# Reshaping a minibinder against a TonB C-terminal domain protein

The target was a TonB C-terminal domain-containing protein from Sphingomonadales, possibly just one domain of it. Its site combined an exposed strand edge, a neighbouring helix and the surrounding loops.

Target sequence: MFFTSLLALAAAQTAPAAAPETLITVSVQKLPAAYKQAPVVRLEFNNTGAVIKCDIEKPSGSPGIDKVACQQAVQVKLDVVDNVAPAPRSAIIAFNTEPAQ

Starting 66-residue minibinder: QRLWIEIQIGKRKYVFDLDVGGSEEDIEKALEYIDKRLEKRVKNKSHVFVIMGLLSAYLYEFFFNN

In silico complex, binder last:
Amino acid sequence: MFFTSLLALAAAQTAPAAAPETLITVSVQKLPAAYKQAPVVRLEFNNTGAVIKCDIEKPSGSPGIDKVACQQAVQVKLDVVDNVAPAPRSAIIAFNTEPAQ
Amino acid sequence: QRLWIEIQIGKRKYVFDLDVGGSEEDIEKALEYIDKRLEKRVKNKSHVFVIMGLLSAYLYEFFFNN
């Protein structure tokens, strides 16, 4: 289903970062008491797709989770084409609750 | 404490159903058990490293740093 926004006259341009991509999703039954929101990290990549910079853009409320979010996000490598570095982007390390299964 | 944890990295999902006491020893035992199982089942070793780091931080934050 192809719905363009009302603003897009030349659709298929990069969407503004309306929603950072979720890089890692962690679903748990209970979150730590200090956790308030999913941390968002800002990533920069090199031309092999490896992460070369990670910063906390939105803290989760839990400093331990924030620290680990970047430590683990830098282990992720994106596939690249023609040796072109992926654009810098924000990414979510989502911690969600869901019912026990 | 019974914990259900699902970690998705890309298209791979890793699910854990843990019964962990709140002591550091209990957490370490659980992490060691999970690490050994992941090393046997998971081909992508960077995913194992990511999972173990996330679980460690989650469990320590959950039990010790409220």

The binder's first strand paired with target Thr25 to Gln29, while its second helix lay against target Ile24, Val68 and Gln72. Every structure and binding outcome here was computed, and nothing was measured. Each trial made replacements in the baseline, the best design up to that point.

## Trial 1: V50S/Y58R/F62W

Binder Val50 rested on target Gln72 and Gln75, and Phe62 on target Lys30. Binder Tyr58 touched target Val28 and Pro32 and hydrogen-bonded to the Lys30 backbone. Per the model, these replacements probably impaired recognition. No reliable pose emerged; losing the tyrosine's contacts was one plausible cause.

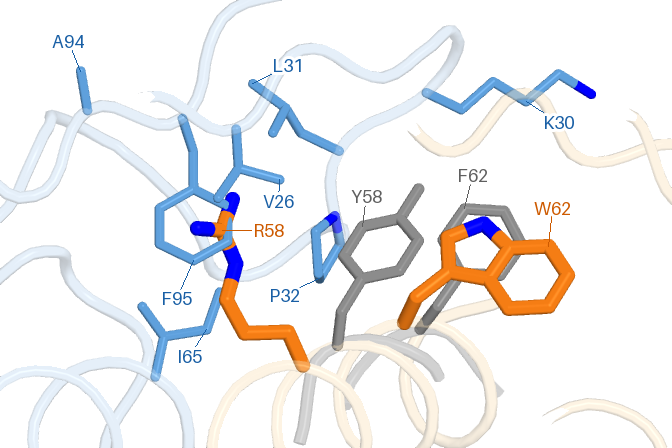
Y58R/F62W overlaid on the baseline pose near target Lys30 and Pro32, with old side chains gray, new ones orange and target residues blue. Here and below, any dashes link polar atoms that lie close in one sampled model; only those that persist from model to model count as bonds in the text.

## Trial 2: I7T/Q8R

Binder Ile7 lay against target Val26, and Gln8 paired its backbone with target Thr25. Given I7T/Q8R, the model expected diminished binding. It could not place the binder confidently, perhaps because polar threonine gave the paired strand less hydrophobic support.

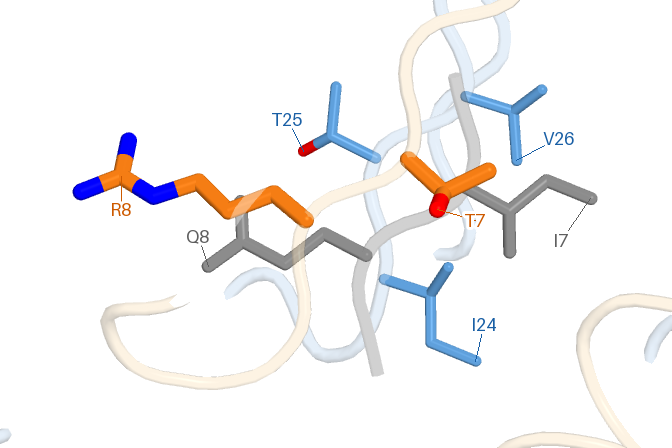
I7T/Q8R beside target Ile24, Thr25 and Val26.

## Trial 3: R2V/V50L

Binder Arg2, on the first strand, grazed target Gln29, while helical Val50 met target Gln72 and Gln75. Modelled in complex, the variant seemed no different as a binder and was not kept. Leu50 reached target Ile24 and left Gln75, apparently an even trade.

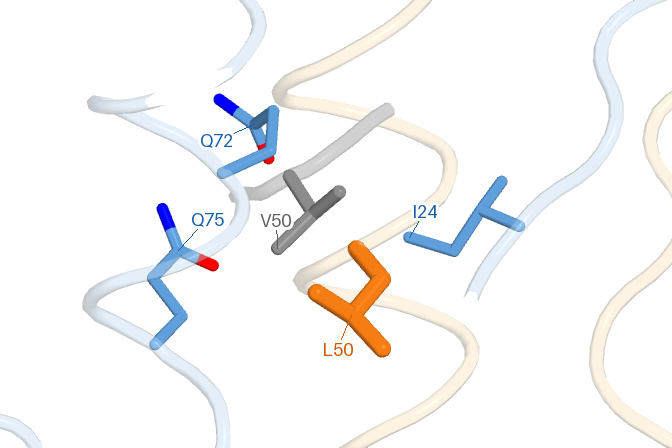
V50L with target Ile24, Gln72 and Gln75.

## Trial 4: Y58F/E61V

Binder Tyr58 and Glu61 both touched target Pro32, hydrogen-bonding to the target's Lys30 backbone and Ser62, respectively. As far as predicted binding went, the pair was detrimental. The pose was uncertain, but neither new side chain could form those hydrogen bonds, which may explain the loss.

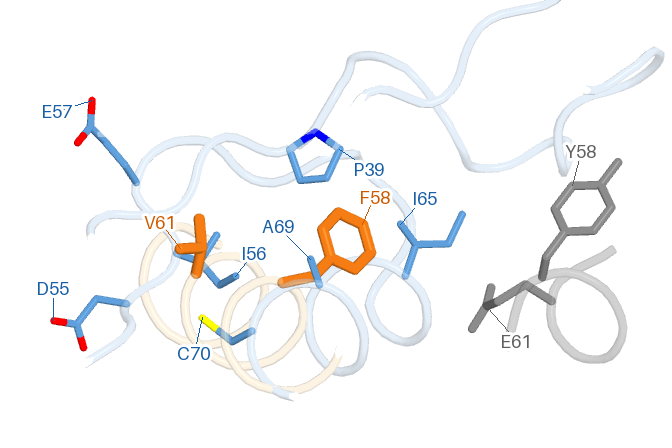
Y58F/E61V overlaid on the baseline pose, with target Ile56, Ile65 and Ala69 among the residues drawn.

## Trial 5: V50L/A57Q

On the second helix, binder Val50 contacted target Gln72 and Gln75, and Ala57 only target Val68. Relative to the baseline, predicted binding improved, and both replacements were carried forward.

Leu50 again reached target Ile24, while Gln57 spread across target Gly64, Ile65 and Val68. Binder Ile51 gained contact with target Ile24 as Ile9 lost it, and Leu54 gained target Ala69 and Phe95. Since V50L had been neutral alongside R2V, glutamine's longer reach was the likelier contributor.

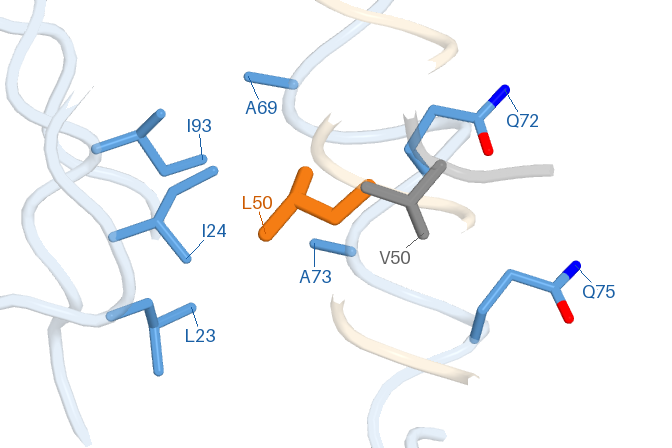
V50L among target Leu23, Ile24, Ala69 and Gln72.

## Trial 6: I7V/I51P

Binder Ile7 now only brushed target Thr25, and Ile51 sat on target Ile24. Against the target, this form was predicted to perform far worse than the baseline. No dependable pose remained. Proline lacks a backbone amide hydrogen and may have distorted the binding helix.

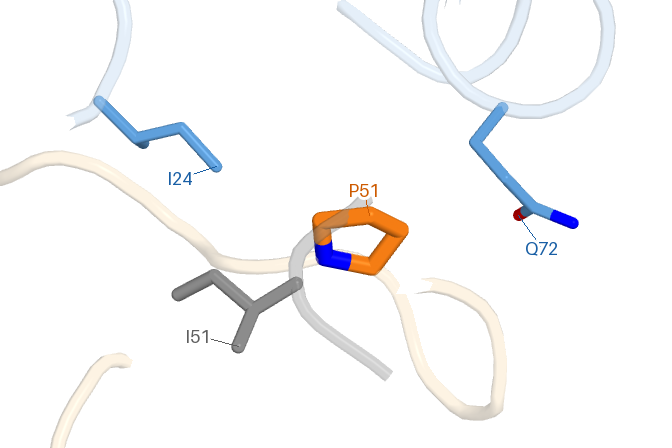
I51P overlaid on the baseline pose near target Ile24 and Gln72.

## Trial 7: F49N/I51K

Binder Phe49 leaned on target Gln75, and Ile51 on target Ile24. Per the model, the replacements probably impaired recognition severely. The binder's placement was unresolved, though a charged lysine would plausibly fit poorly against the greasy side chain of target Ile24.

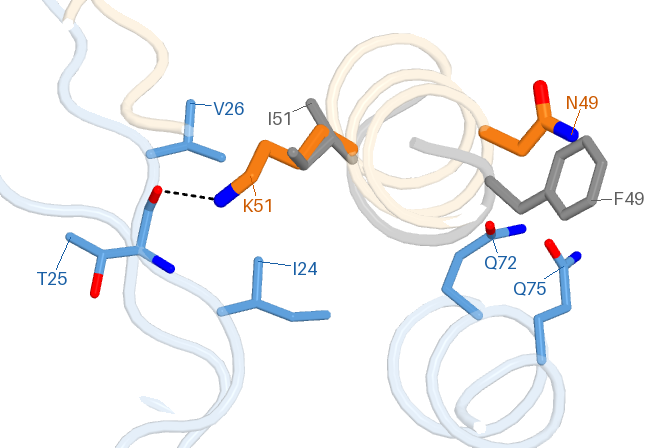
F49N/I51K with target Ile24, Gln72 and Gln75.

## Trial 8: F49P/E61D

Binder Phe49 touched target Gln75; farther along the helix, Glu61 touched target Pro32 and hydrogen-bonded to Ser62. Given F49P/E61D, the model expected greatly improved binding, and this became the baseline.

Pro49 kept the Gln75 contact, perhaps tolerated because it lay in the helix's first turn. Asp61 retained target Pro32 and both contacted and hydrogen-bonded to Tyr35, suggesting that the shorter acid suited this loop. Binder His47 gained target Leu23 and Leu50 gained target Ala69 and Ala73, while Leu54 lost target Val68.

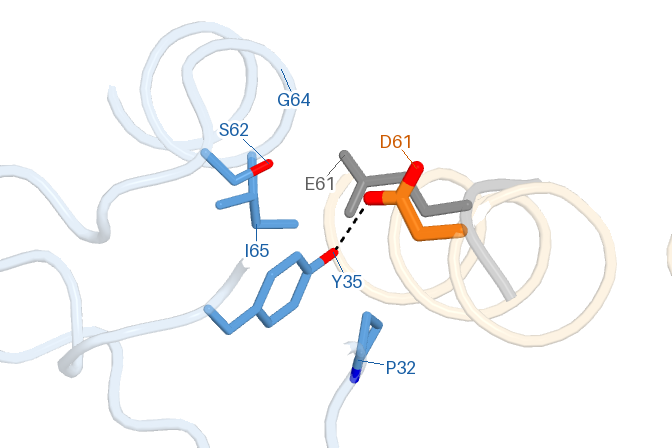
E61D with target Pro32, Tyr35 and Ser62.

## Trial 9: R12K/V48I/P49F

Binder Arg12, on the second strand, and helical Val48 had no persistent target contacts, while Pro49 met target Gln75. The modelled variant seemed to bind about as well, so the baseline stayed. Phe49 also met Gln75, the other two remained uninvolved, and binder Leu54 lost target Ile65. That proline could be removed so cheaply pointed to E61D as the source of the preceding gain.

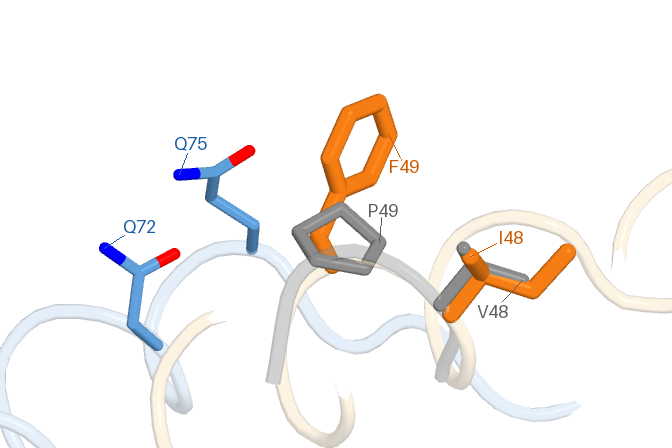
V48I/P49F near target Gln72 and Gln75.

## Trial 10: W4L/P49F/L50A

Binder Trp4, on the first strand, covered target Ser27, Gln29, Pro99 and Ala100. Binder Pro49 touched target Gln75, and Leu50 nestled among target Leu23, Ile24, Ala69, Gln72, Ala73, Val76 and Ile93. For predicted binding, the combination was strongly detrimental.

Leu4 reached only target Gln101, while Phe49 and Ala50 met target Gln75. Binder Asn44 and Ser46 lost their hydrogen bonds to the target's Lys77 backbone. Shrinking two well-packed side chains together may have unsettled the interface.

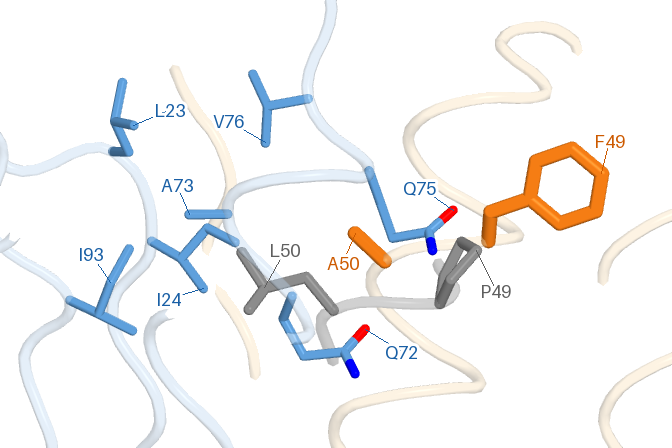
P49F/L50A with target Leu23, Ile24, Gln75 and Val76.

## Trial 11: P49F/L50A/S56R

Binder Pro49 and Leu50 began with those same contacts, and Ser56, on the same helix, had no lasting target partner. Relative to the baseline, computed binding improved greatly, and all three replacements were kept.

Phe49 and Ala50 only skimmed the target, and Arg56 made no stable contact. Elsewhere, binder Gly10 paired with the target's Leu23 backbone, Asn44 hydrogen-bonded to target Asp79, and His47 gained target Ile24, although Leu54 lost target Ile65 and Ile93. The replaced residues' own contacts did not explain the gain. The contrast with trial 10 could reflect keeping Trp4, adding Arg56, or both.

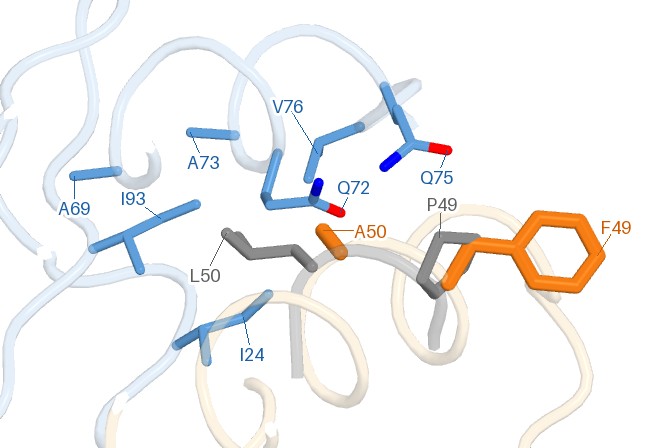
P49F/L50A with target Gln72, Ala73, Gln75 and Val76.

## Trial 12: Q8M/G53H

Binder Gln8 paired with target Thr25, and helical Gly53 lightly touched target Val68 and Gln72. This form performed far worse than the baseline in the prediction. Met8 kept the pairing and His53 pressed on target Gln72. Despite some gains elsewhere, binder Asn44 lost its bond to target Asp79, and Ser46 its hold on target Lys77. Histidine's bulk may have shifted the helix.

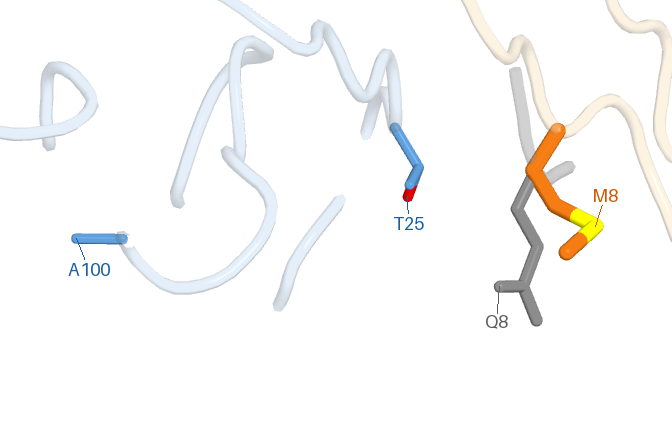
Q8M with target Thr25 and Ala100.

## Trial 13: A50V/L55P/F62M

Binder Ala50 skimmed the target around Gln72, Leu55 grazed target Val26, and Phe62 rested on target Lys30 and Pro32. Per the model, recognition was probably much impaired. There was no trustworthy pose to inspect, but a mid-helix proline was the leading suspect.

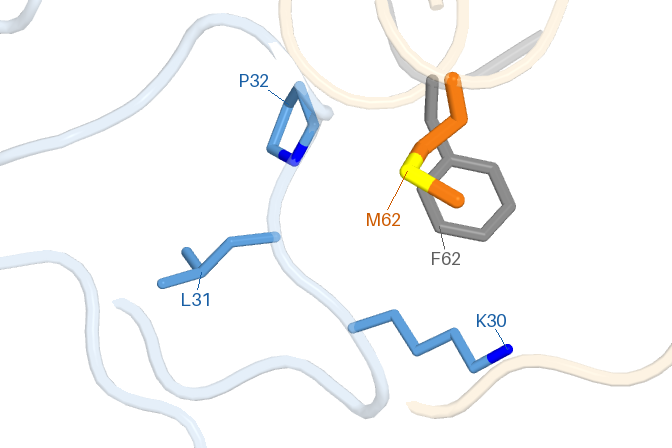
F62M beside target Lys30, Leu31 and Pro32.

## Trial 14: Q8Y/K13F

Binder Gln8 shared a backbone hydrogen bond with target Thr25, while second-strand Lys13 had no regular target contact. Given Q8Y/K13F, the model expected sharply diminished binding.

Tyr8 kept the bond and added packing against Thr25, and Phe13 stayed unengaged. However, binder Asn44, Ser46 and His47 each lost an interaction with target Asp79 or Lys77. Those distant losses may have outweighed the added packing, though their cause was unclear.

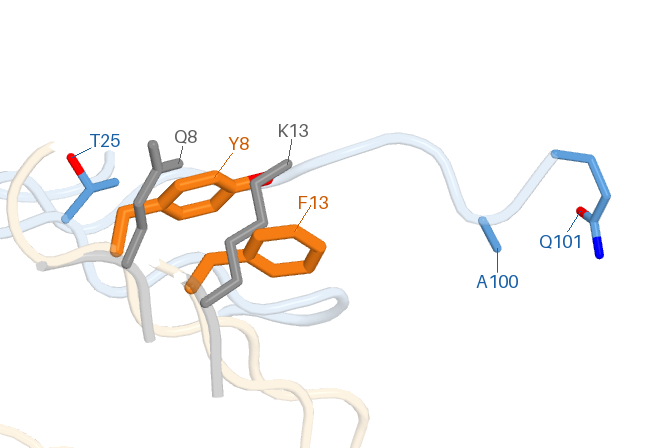
Q8Y/K13F with target Thr25, Ala100 and Gln101.

## Trial 15: F49K/Q57A

Binder Phe49 brushed target Gln72 and Gln75, while Gln57 spanned target Gly64, Ile65 and Val68. Modelled in complex, the variant seemed a weaker binder. Lys49 lay against target Gln75, but Ala57 kept only target Val68, consistent with a need for reach at position 57.

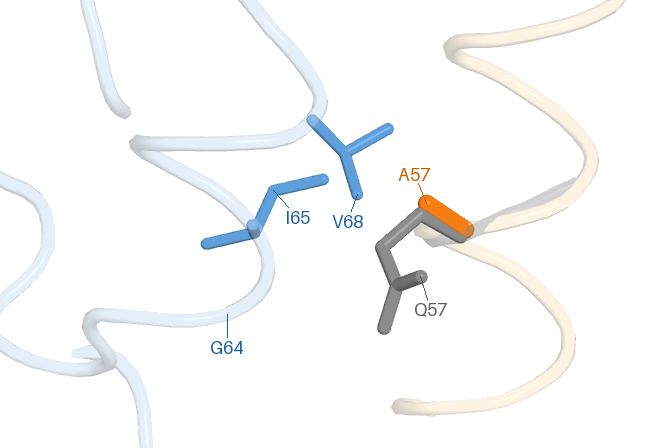
Q57A with target Gly64, Ile65 and Val68.

## Trial 16: I9V/A50V/Q57A

Binder Ile9 contacted target Ile24, Ala50 lightly touched the target helix, and Gln57 covered that helix's start. As far as predicted binding went, the set was highly detrimental. No convincing pose resulted. Trimming contacts on both strand and helix may have contributed, as might extra bulk at position 50.

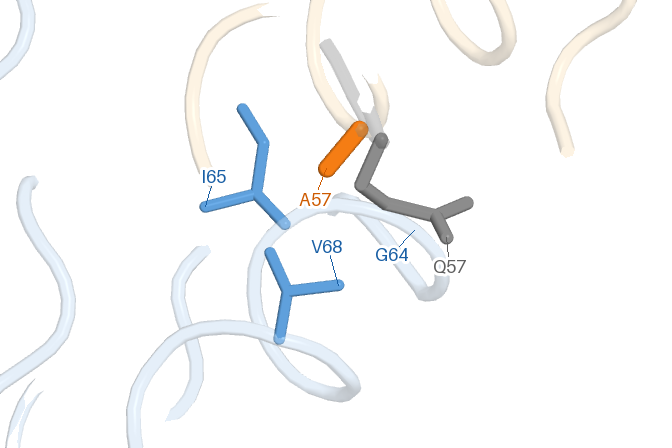
Q57A beside target Gly64, Ile65 and Val68.

## Trial 17: H47S/N66L

Binder His47 touched target Ile24 and Val76 and hydrogen-bonded to the Lys77 backbone; the binder's terminal Asn66 grazed target Ala34. Relative to the baseline, predicted binding deteriorated steeply. Ser47 scarcely reached Ile24 and Val76, Leu66 found no steady partner, and binder Asn44 lost target Asp79. Serine was probably too small to bridge the target's strand and loop.

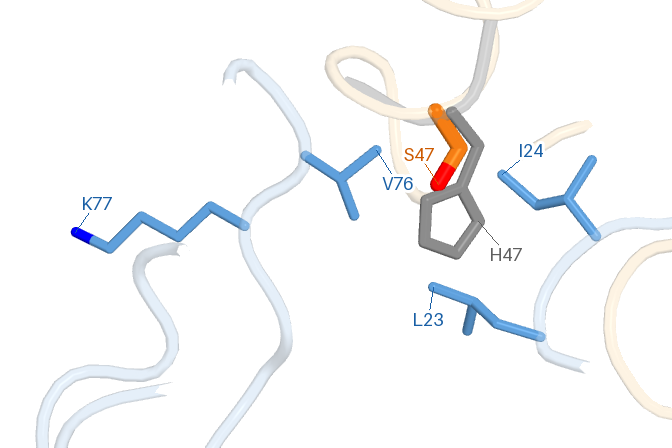
H47S with target Leu23, Ile24, Val76 and Lys77.

## What this target wants from a binder

The best design came from trial 11. It differed from the start by V50A/S56R/A57Q/E61D and was predicted to bind far better, with a confidently modelled interface.

Final sequence: QRLWIEIQIGKRKYVFDLDVGGSEEDIEKALEYIDKRLEKRVKNKSHVFAIMGLLRQYLYDFFFNN

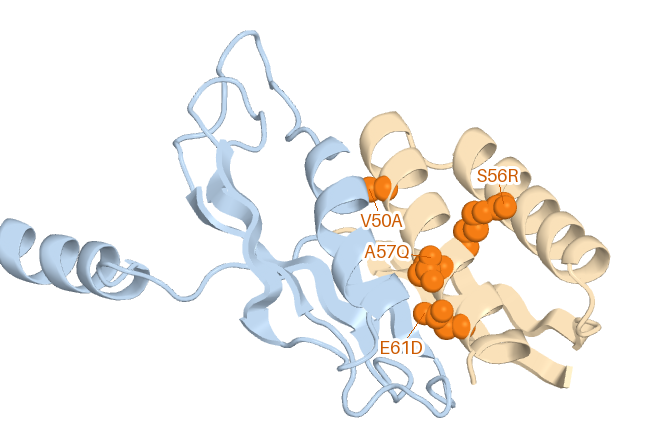
The whole final complex, with the target pale blue, the binder pale orange and the V50A/S56R/A57Q/E61D side chains as orange spheres.

The predictions favored a binder that paired its backbone at Glu6, Gln8 and Gly10 with target Ser27, Thr25 and Leu23, flanked by a large aromatic at position 4. Hydrophobic binder residues carried the centre, with Ile9 and Ile51 on target Ile24, and Leu54 on target Ala69 and Phe95.

At one end of the helix, they favored polar binder residues Asn44, Ser46 and His47 holding the target's Lys77 to Asp79 loop. Toward the other, they favored glutamine's reach at 57, a short acid at 61 for target Tyr35, and aromatic Tyr58 and Phe62 against target Lys30 and Pro32. Binder position 49 accepted phenylalanine or proline, and position 50 leucine or alanine, depending on context.

The predictions argued against prolines within the helix at 51 or 55, charge at 51, bulk at 53, smaller residues at 47 or 57, and replacing Trp4, Gln8 or Tyr58. Each of these came with other replacements, so the individual warnings remain inferences.